The starting design is an antibody Fv set against the strands and adjoining loops of a DUF6894 domain-containing protein from Bradyrhizobium. All structures and binding effects here are computed; none come from measurements.

Target: MQRYYFPMIHNGRLQPDGEGEMFGSADLASQYGASVARDIGGDPDYDRVSETVVLVFDGEGAEIARHVVQGD

Starting design: VH: EVQLLESGGGLVQPGGSLRLSCAASGIDLDDNLSMYWVRQAPGKGLEWIGSIINIPGLLTYYADSAKGRFTISRDNSKNTLYLQMNSLRAEDTAVYYCARSPEEEITEFDLWGQGTLVTVSS VL: DIQMTQSPSSLSASVGDRVTITCQASESVGSYSLAWYQQKPGKAPKLLIYRADNLESGVPSRFSGSGSGTDFTLTISSLQPEDFATYYCQQLSLSGGIIWTFGGGTKVEIK

Here is the predicted structure of the unmutated complex.
């Protein structure tokens, strides 16, 4: 079990994740990051001209995944 | 008054190393500020080299020309950004600028230092 | 990587002229990321326009930015002697790998 972080960059603004979430593997953390990106893109209020990326980092600061938000 | 001041430039041989400093005054590097290194070879345009983004674990991103050779770091107690340059080549000869974005922004660079010249020559 | 192509690479103009500089991206970029800089010889670049069309504080109102998608324009409505400089566009691509790219520059010279 390790702590992973899921900051976002939305239209050039950084949205940090100071709390993070615990996962048993990097693969599970990446799958969670992907689901967050899907939920954002699936929100009917999401502005389709926006650019949003969900980043996944381990507790040592290494980027393990990156998920671009896709609007419908 | 808010300033960025680069130092550490000079003449170095190919294969050598050099560490550049960017001292900030009038701003606190702990205020969610993202910072950047940009270089400009003599008579050429601007080239982004790398970024350090202020989030837990401090994210760094590098241009392909810098990956594996250059490392960005900062020392909050000294309010200073660094660029460690290793395995220097003649094509690394340039004026090196540090720059920052406004708080929580990572797009526009609204403040630049005056630059420091690095010359890589035998 | 997104390539940014500025046109023209250089131009000659007279004081009072309307000057238009273009920046074309190799693929669509968000307007939020598009910035313009002015640089005079021996000096650091200076931010003019951010988020494609917002004028930076202290920059004269004769400067304006416009565009979206792949085509962006910097306009100087009435060129002044202090505007002879090199101009650069810049973008950030999040989908392109979180990479900042400058255009090649446009040098504005006295005619």
């Amino acid at each position: 079990m390790q702590r992973y972080y899921f900051p976002m960059i939305h239209n050039g603004r950084l949205q940090p994740d100071g709390e993070g979430e615990m996962f048993g593997s990097a693969d599970l953390a990446s799958q969670y990051g992907a689901s967050v990106a899907r939920d954002i893109g699936g929100d009917p209020d999401y502005d389709r001209v926006s650019e949003t990326v969900v980043l996944v980092f381990d507790g040592e600061g290494a980027e393990i995944a990156r998920h671009v938000v896709q609007g419908d | 008054e808010v300033q960025l001041l680069e130092s550490g430039g000079g003449l170095v041989q190919p294969g050598g190393s050099l560490r550049l400093s960017c001292a900030a005054s009038g701003i606190d590097l702990d205020d969610n500020l993202s910072m950047y290194w940009v270089r400009q070879a003599p008579g050429k345009g601007l080239e982004w080299i790398g970024s350090i983004i202020n989030i837990p674990g401090l994210l760094t991103y590098y241009a392909d020309s810098a990956k594996g050779r250059f490392t960005i770091s900062r020392d909050n107690s000294k309010n200073t950004l660094y660029l460690q340059m290793n395995s220097l080549r003649a094509e690394d000869t340039a004026v090196y600028y540090c720059a920052r974005s406004p708080e929580e922004e990572i797009t526009e660079f609204d403040l630049w230092g005056q630059g420091t010249l690095v010359t890589v020559s035998s | 990587d997104i390539q940014m192509t500025q046109s023209p690479s250089s131009l000659s103009a007279s004081v009072g002229d309307r000057v238009t500089i273009t920046c074309q991206a190799s693929e669509s970029v968000g307007s939020y990321s598009l910035a313009w800089y002015q640089q005079k010889p021996g000096k650091a670049p200076k931010l003019l326009i951010y988020r494609a069309d917002n004028l930076e504080s202290g920059v004269p109102s004769r400067f304006s930015g416009s565009g979206s998608g792949t085509d962006f324009t910097l306009t100087i409505s009435s060129l002044q002697p202090e505007d002879f400089a090199t101009y650069y566009c810049q973008q950030l691509s999040l989908s392109g790998g979180i990479i900042w790219t400058f255009g090649g520059g446009t040098k504005v010279e006295i005619k």

Numbering is sequential along each chain, without an antibody scheme. Binder residues carry HC (heavy chain) or LC (light chain); unprefixed residues belong to the target.

CDR-H3 pairs its backbone with G12 and L14, while HC E105 forms a salt bridge with R13. CDR-H2 covers the nonpolar P7, L14 and F57. The light chain's contacts include I9, N11, E51 and R66.

## Trial 1

HC L59Y + LC S95K replaces residues resting on F57 and V68, respectively. This variant is predicted to bind about as well as the starting design, which remains the baseline. The tyrosine keeps the F57 contact, suggesting room for a larger side chain, while the lysine only grazes E51.

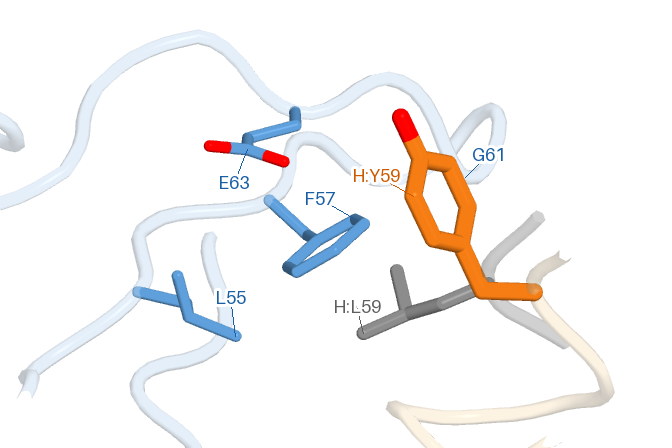
HC L59Y near L55, F57, G61 and E63, with the old side chain gray, the new one orange and target residues blue. Each close-up shows one of several predicted models, with close polar atoms joined by dashes; the discussion ignores those that don't recur across predictions.

## Trial 2

Under evaluation is HC I53P + HC L59M, at residues touching L14 and F57. The result is a tighter predicted binder and becomes the baseline. Proline only brushes L14, methionine stays on F57, and LC L94 gains a backbone hydrogen bond to R66. Flexible methionine may fit the aromatic ring better, but neither mutation is tested alone.

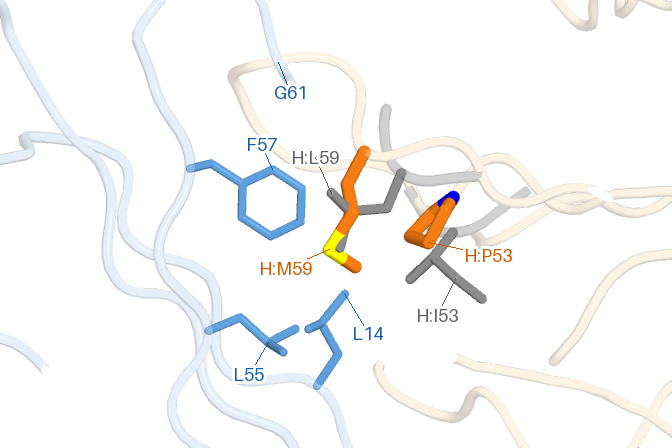
HC I53P and HC L59M near L14, L55, F57 and G61.

## Trial 3

HC I106V + LC I98P shortens an isoleucine that sits on I9 and G12, backbone-bonded to the latter, and replaces another that skims I9, L55 and R66. Predicted binding deteriorates sharply versus the baseline. No reliable pose emerges, so lost nonpolar contact and a proline-distorted CDR-L3 are only possible explanations.

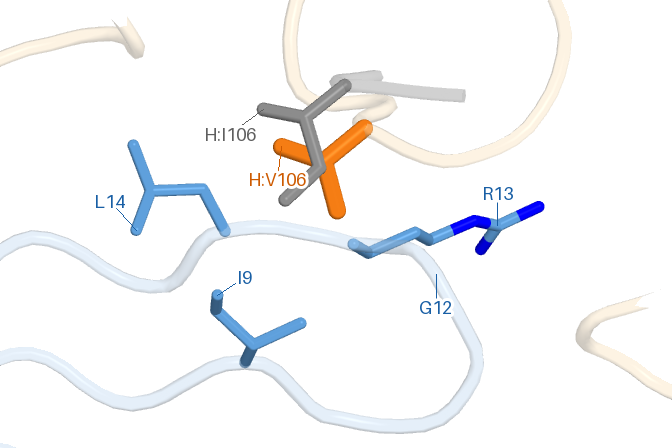
HC I106V near I9, G12, R13 and L14.

## Trial 4

In LC Y32L + LC R51G, the outgoing tyrosine lies against N11, G12 and E51 and hydrogen-bonds to E51. The arginine bonds to the N11 backbone, close to the likewise positive R13. This variant is predicted to bind far worse. Its placement is uncertain, but both mutations plausibly strip support from the N11–G12 loop.

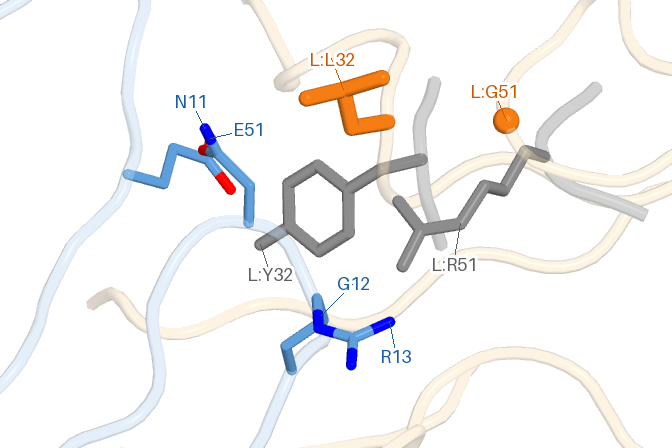
LC Y32L and LC R51G near N11, G12, R13 and E51.

## Trial 5

Next is HC P56T + LC Y32P, replacing a proline that grazes D17 and the tyrosine on N11, G12 and E51. The resulting binder is modelled as much looser than the baseline. Threonine finds no lasting contact, and LC P32 reaches only N11. Losing the ring's broad surface probably outweighs new contacts elsewhere with Y5 and I9.

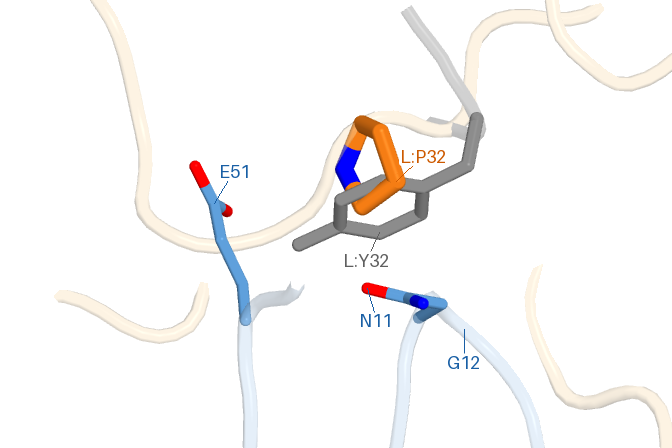
LC Y32P near N11, G12 and E51.

## Trial 6

HC P56V + LC G30R changes the same proline beside D17 and a glycine with no stable contact. Predicted binding improves, and both mutations join the baseline. LC R30 hydrogen-bonds to the V49 backbone and lies against E51, whose negative charge should suit it. The valine makes no lasting contact, but HC N32 now reaches P16 and HC I106 reaches L14, so either mutation may contribute.

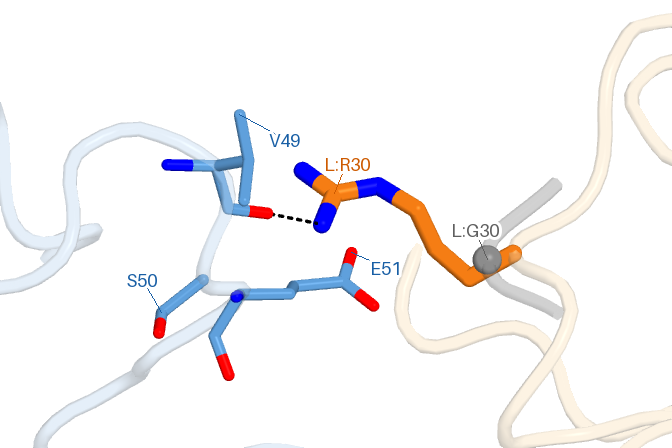
LC G30R near V49, S50 and E51.

## Trial 7

HC E104G + LC Y32F removes a glutamate that salt-bridges R13 and pairs backbones with L14, along with the tyrosine hydroxyl beside E51. This variant is expected to bind worse than the baseline. Glycine keeps the backbone bond and phenylalanine keeps the ring contacts. The lost salt bridge, the lost E51 hydrogen bond or both could explain the drop.

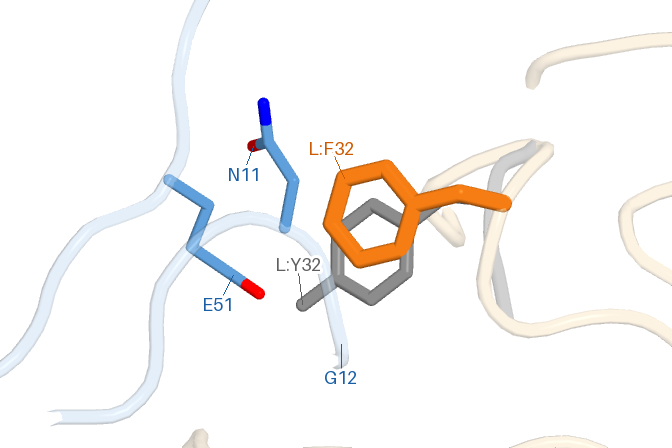
LC Y32F near N11, G12 and E51.

## Trial 8

The pair tested is HC T107H + LC G97W, where threonine touches G12 and glycine makes a backbone hydrogen bond to R66. The result is a far looser predicted binder. Histidine still meets G12, but tryptophan hardly reaches R66, whose bond shifts to LC G96. Added bulk at either site may be hard to accommodate.

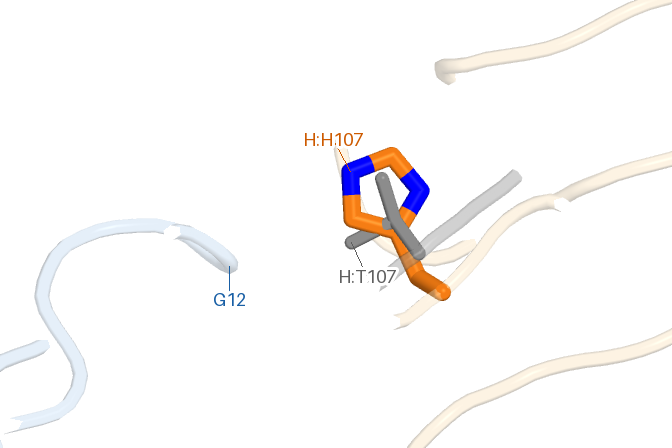
HC T107H beside G12.

## Trial 9

HC I55L + LC Y32F alters an isoleucine with no stable contact in this baseline and the tyrosine bonded to E51. Predicted binding holds steady, so the baseline stays. Leucine reaches P7 and P16, while phenylalanine still covers N11, G12 and E51. Either the hydroxyl matters little or the leucine offsets its loss.

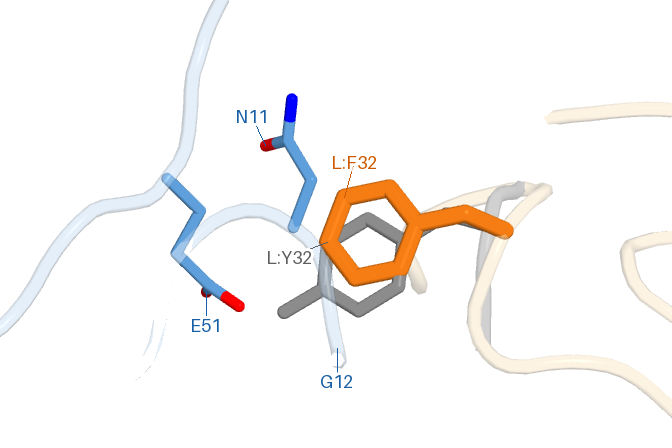
LC Y32F with N11, G12 and E51.

## Trial 10

HC N32G + LC Y32F removes that hydroxyl again, plus an asparagine that touches P16 and bonds to the L14 backbone. This variant is predicted to bind about the same and is not kept. Glycine loses contact, HC N54 takes over at P16, and phenylalanine retains the ring contacts. The hydroxyl looks dispensable, which points to HC E104G as the likelier cost in trial 7.

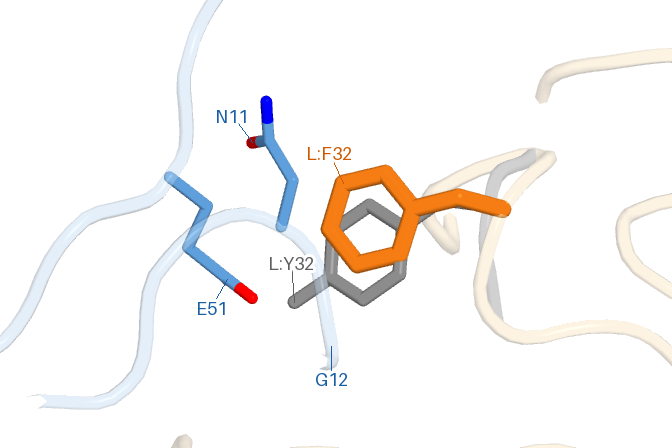
LC Y32F beside N11, G12 and E51.

## Trial 11

Under test is LC L94Y + LC G97V. Both original residues make backbone hydrogen bonds to R66, and the leucine also touches I9, E51 and V53. The resulting binder is computed to be looser than the baseline. Tyrosine adds hydrogen bonds to N11, G12 and E51, but the R66 bonds disappear, as does the backbone pairing of HC I106 with G12. The new polar contacts apparently fail to repay those losses.

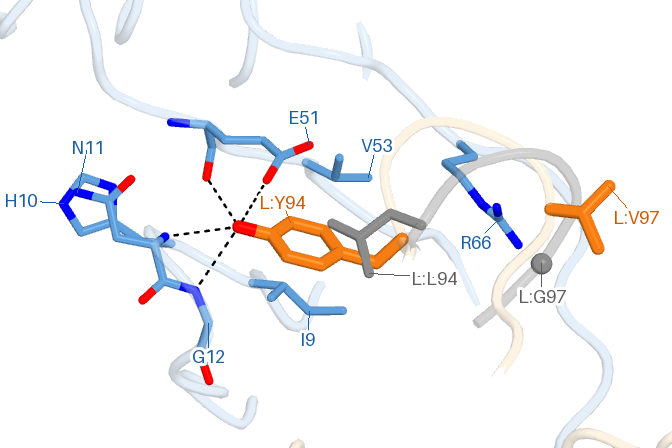
LC L94Y and LC G97V near I9, N11, G12, E51, V53 and R66.

## Trial 12

HC E105S + LC R30K replaces a glutamate salt-bridged to R13 and the arginine contacting V49 and E51. Modelled binding deteriorates versus the baseline. Serine merely brushes G12, and lysine stays on E51 without bonding to V49. Charge pairing with R13, arginine's ability to reach the backbone, or both probably matter.

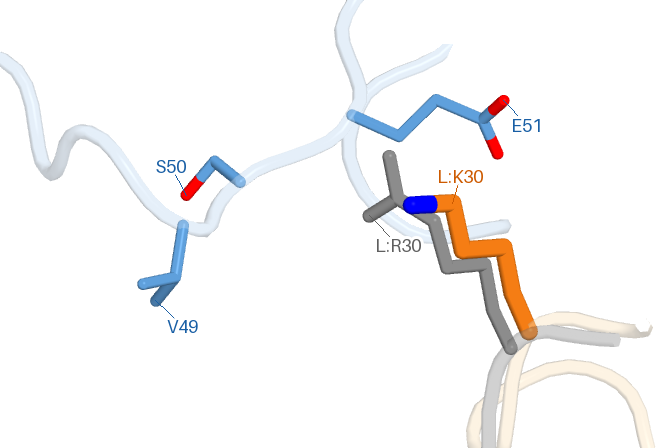
LC R30K near V49, S50 and E51.

## Trial 13

LC Y32Q + LC R51I exchanges the ring over N11, G12 and E51 and the arginine bonded to the N11 backbone. This variant is predicted to bind far worse. It has no dependable pose, but the parallel with trial 4 suggests that at least one of these side chains anchors the light chain.

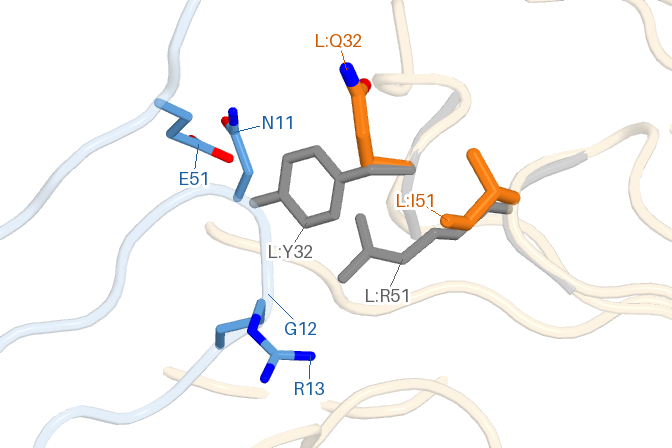
LC Y32Q and LC R51I, laid onto the earlier design's pose, near N11, G12, R13 and E51.

## Trial 14

This trial evaluates HC E104W + LC G97Q, replacing the glutamate that engages R13 and L14 and the glycine bonded to R66. The result is a looser predicted binder. Tryptophan keeps the L14 backbone bond and rests on R13 and P16, but cannot form a salt bridge. Glutamine only skims R66, which bonds to LC G96 instead. Lost charge and lost glycine flexibility are both plausible costs.

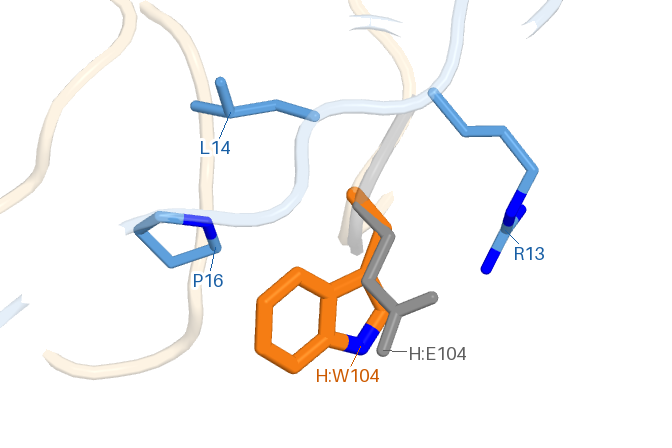
HC E104W near R13, L14 and P16.

## Trial 15

HC L58D + HC I106N changes a leucine on Y5 and the isoleucine on I9, G12 and L14. Predicted binding falls steeply from the baseline. No trustworthy pose is available, though polar groups would probably be costly to bury against these largely nonpolar surfaces.

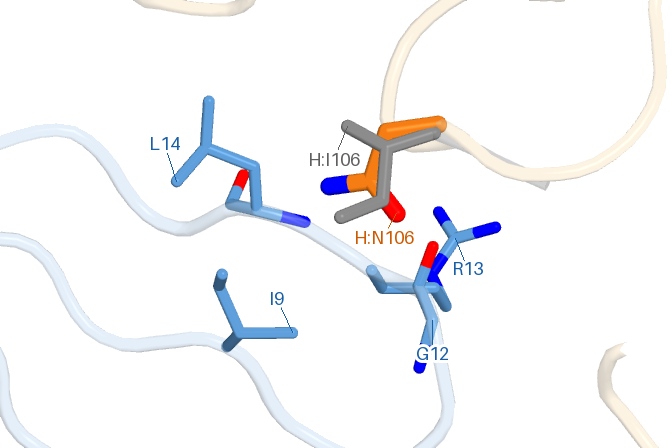
HC I106N, laid onto the earlier design's pose, near I9, G12, R13 and L14.

## Trial 16

HC E104M + LC L94E replaces the glutamate paired with R13 and the leucine on I9, E51 and V53. This variant is expected to bind much worse. Methionine keeps only the L14 backbone bond. LC E94 bonds to the G12 backbone but gives up V53 and R66 and sits near the negative E51. Repulsion likely compounds the missing salt bridge.

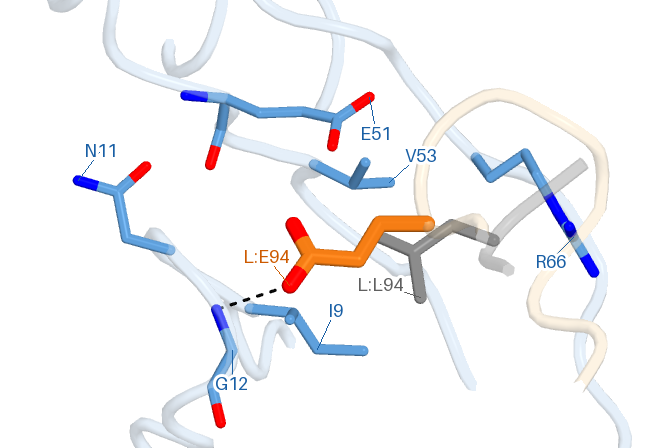
LC L94E near I9, N11, G12, E51, V53 and R66.

## Trial 17

Under evaluation is HC P53I + HC I55L, which restores isoleucine where proline grazes L14 and changes a residue lacking stable contact. The result is a tighter predicted binder and becomes the baseline. HC I53 rests on L14 again, while HC L55 settles against target P7, I9, L55 and F57 and pairs backbones with D17. HC N54 gains P16 and HC V56 gains Y5 and P7, although HC Y61 loses its bond to E63. The same leucine reaches less of this patch in trial 9, so removing the proline may let the loop reseat.

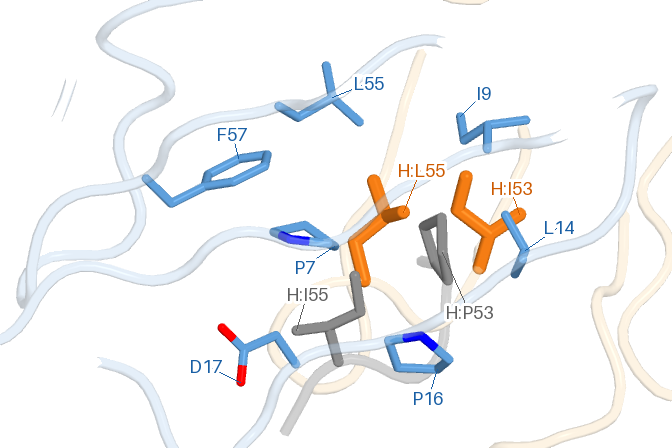
HC P53I and HC I55L near target P7, I9, L14, P16, D17, L55 and F57.

## What the predictions favor

The best design comes from trial 17 and is predicted to bind far better than the start, with a confidently modelled interface. Its net mutations are HC I55L + HC P56V + HC L59M + LC G30R.

Final design: VH: EVQLLESGGGLVQPGGSLRLSCAASGIDLDDNLSMYWVRQAPGKGLEWIGSIINLVGLMTYYADSAKGRFTISRDNSKNTLYLQMNSLRAEDTAVYYCARSPEEEITEFDLWGQGTLVTVSS VL: DIQMTQSPSSLSASVGDRVTITCQASESVRSYSLAWYQQKPGKAPKLLIYRADNLESGVPSRFSGSGSGTDFTLTISSLQPEDFATYYCQQLSLSGGIIWTFGGGTKVEIK

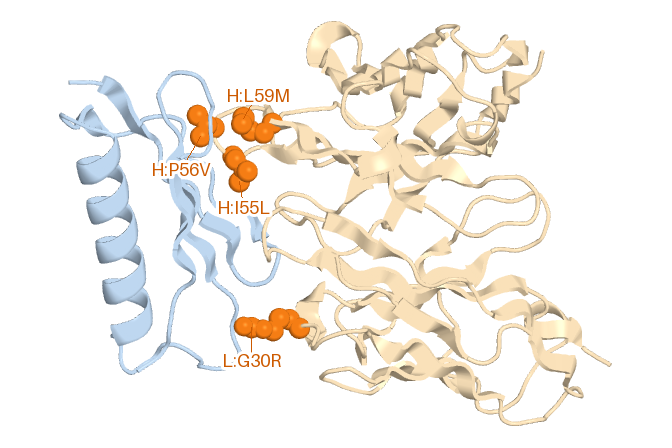
The final complex, with the target pale blue, the binder pale orange and side chains that differ from the start as orange spheres.

Because mutations come in pairs, preferences at single positions are inferences. The predictions favor nonpolar side chains at HC I53, HC L55, HC V56 and HC M59 over the patch formed by Y5, P7, I9, L14, L55 and F57. They also favor CDR-H3 backbone pairing with G12 and L14, isoleucine at HC 106, and glutamates at HC 104 and HC 105 near R13, though only HC E105 makes the salt bridge in the final model.

On the light chain, they favor an aromatic ring at LC 32, with its hydroxyl optional, and arginines at LC 30 and LC 51 that bond to the target backbone. LC L94 suits I9 and V53 and, together with LC G97, holds R66 through backbone bonds.

The predictions argue against nonaromatic residues at LC 32, smaller or polar ones at HC 106, added bulk at LC 97, negative charge beside E51 and removal of the acids near R13. Extra contacts do not appear to help when they displace existing backbone hydrogen bonds.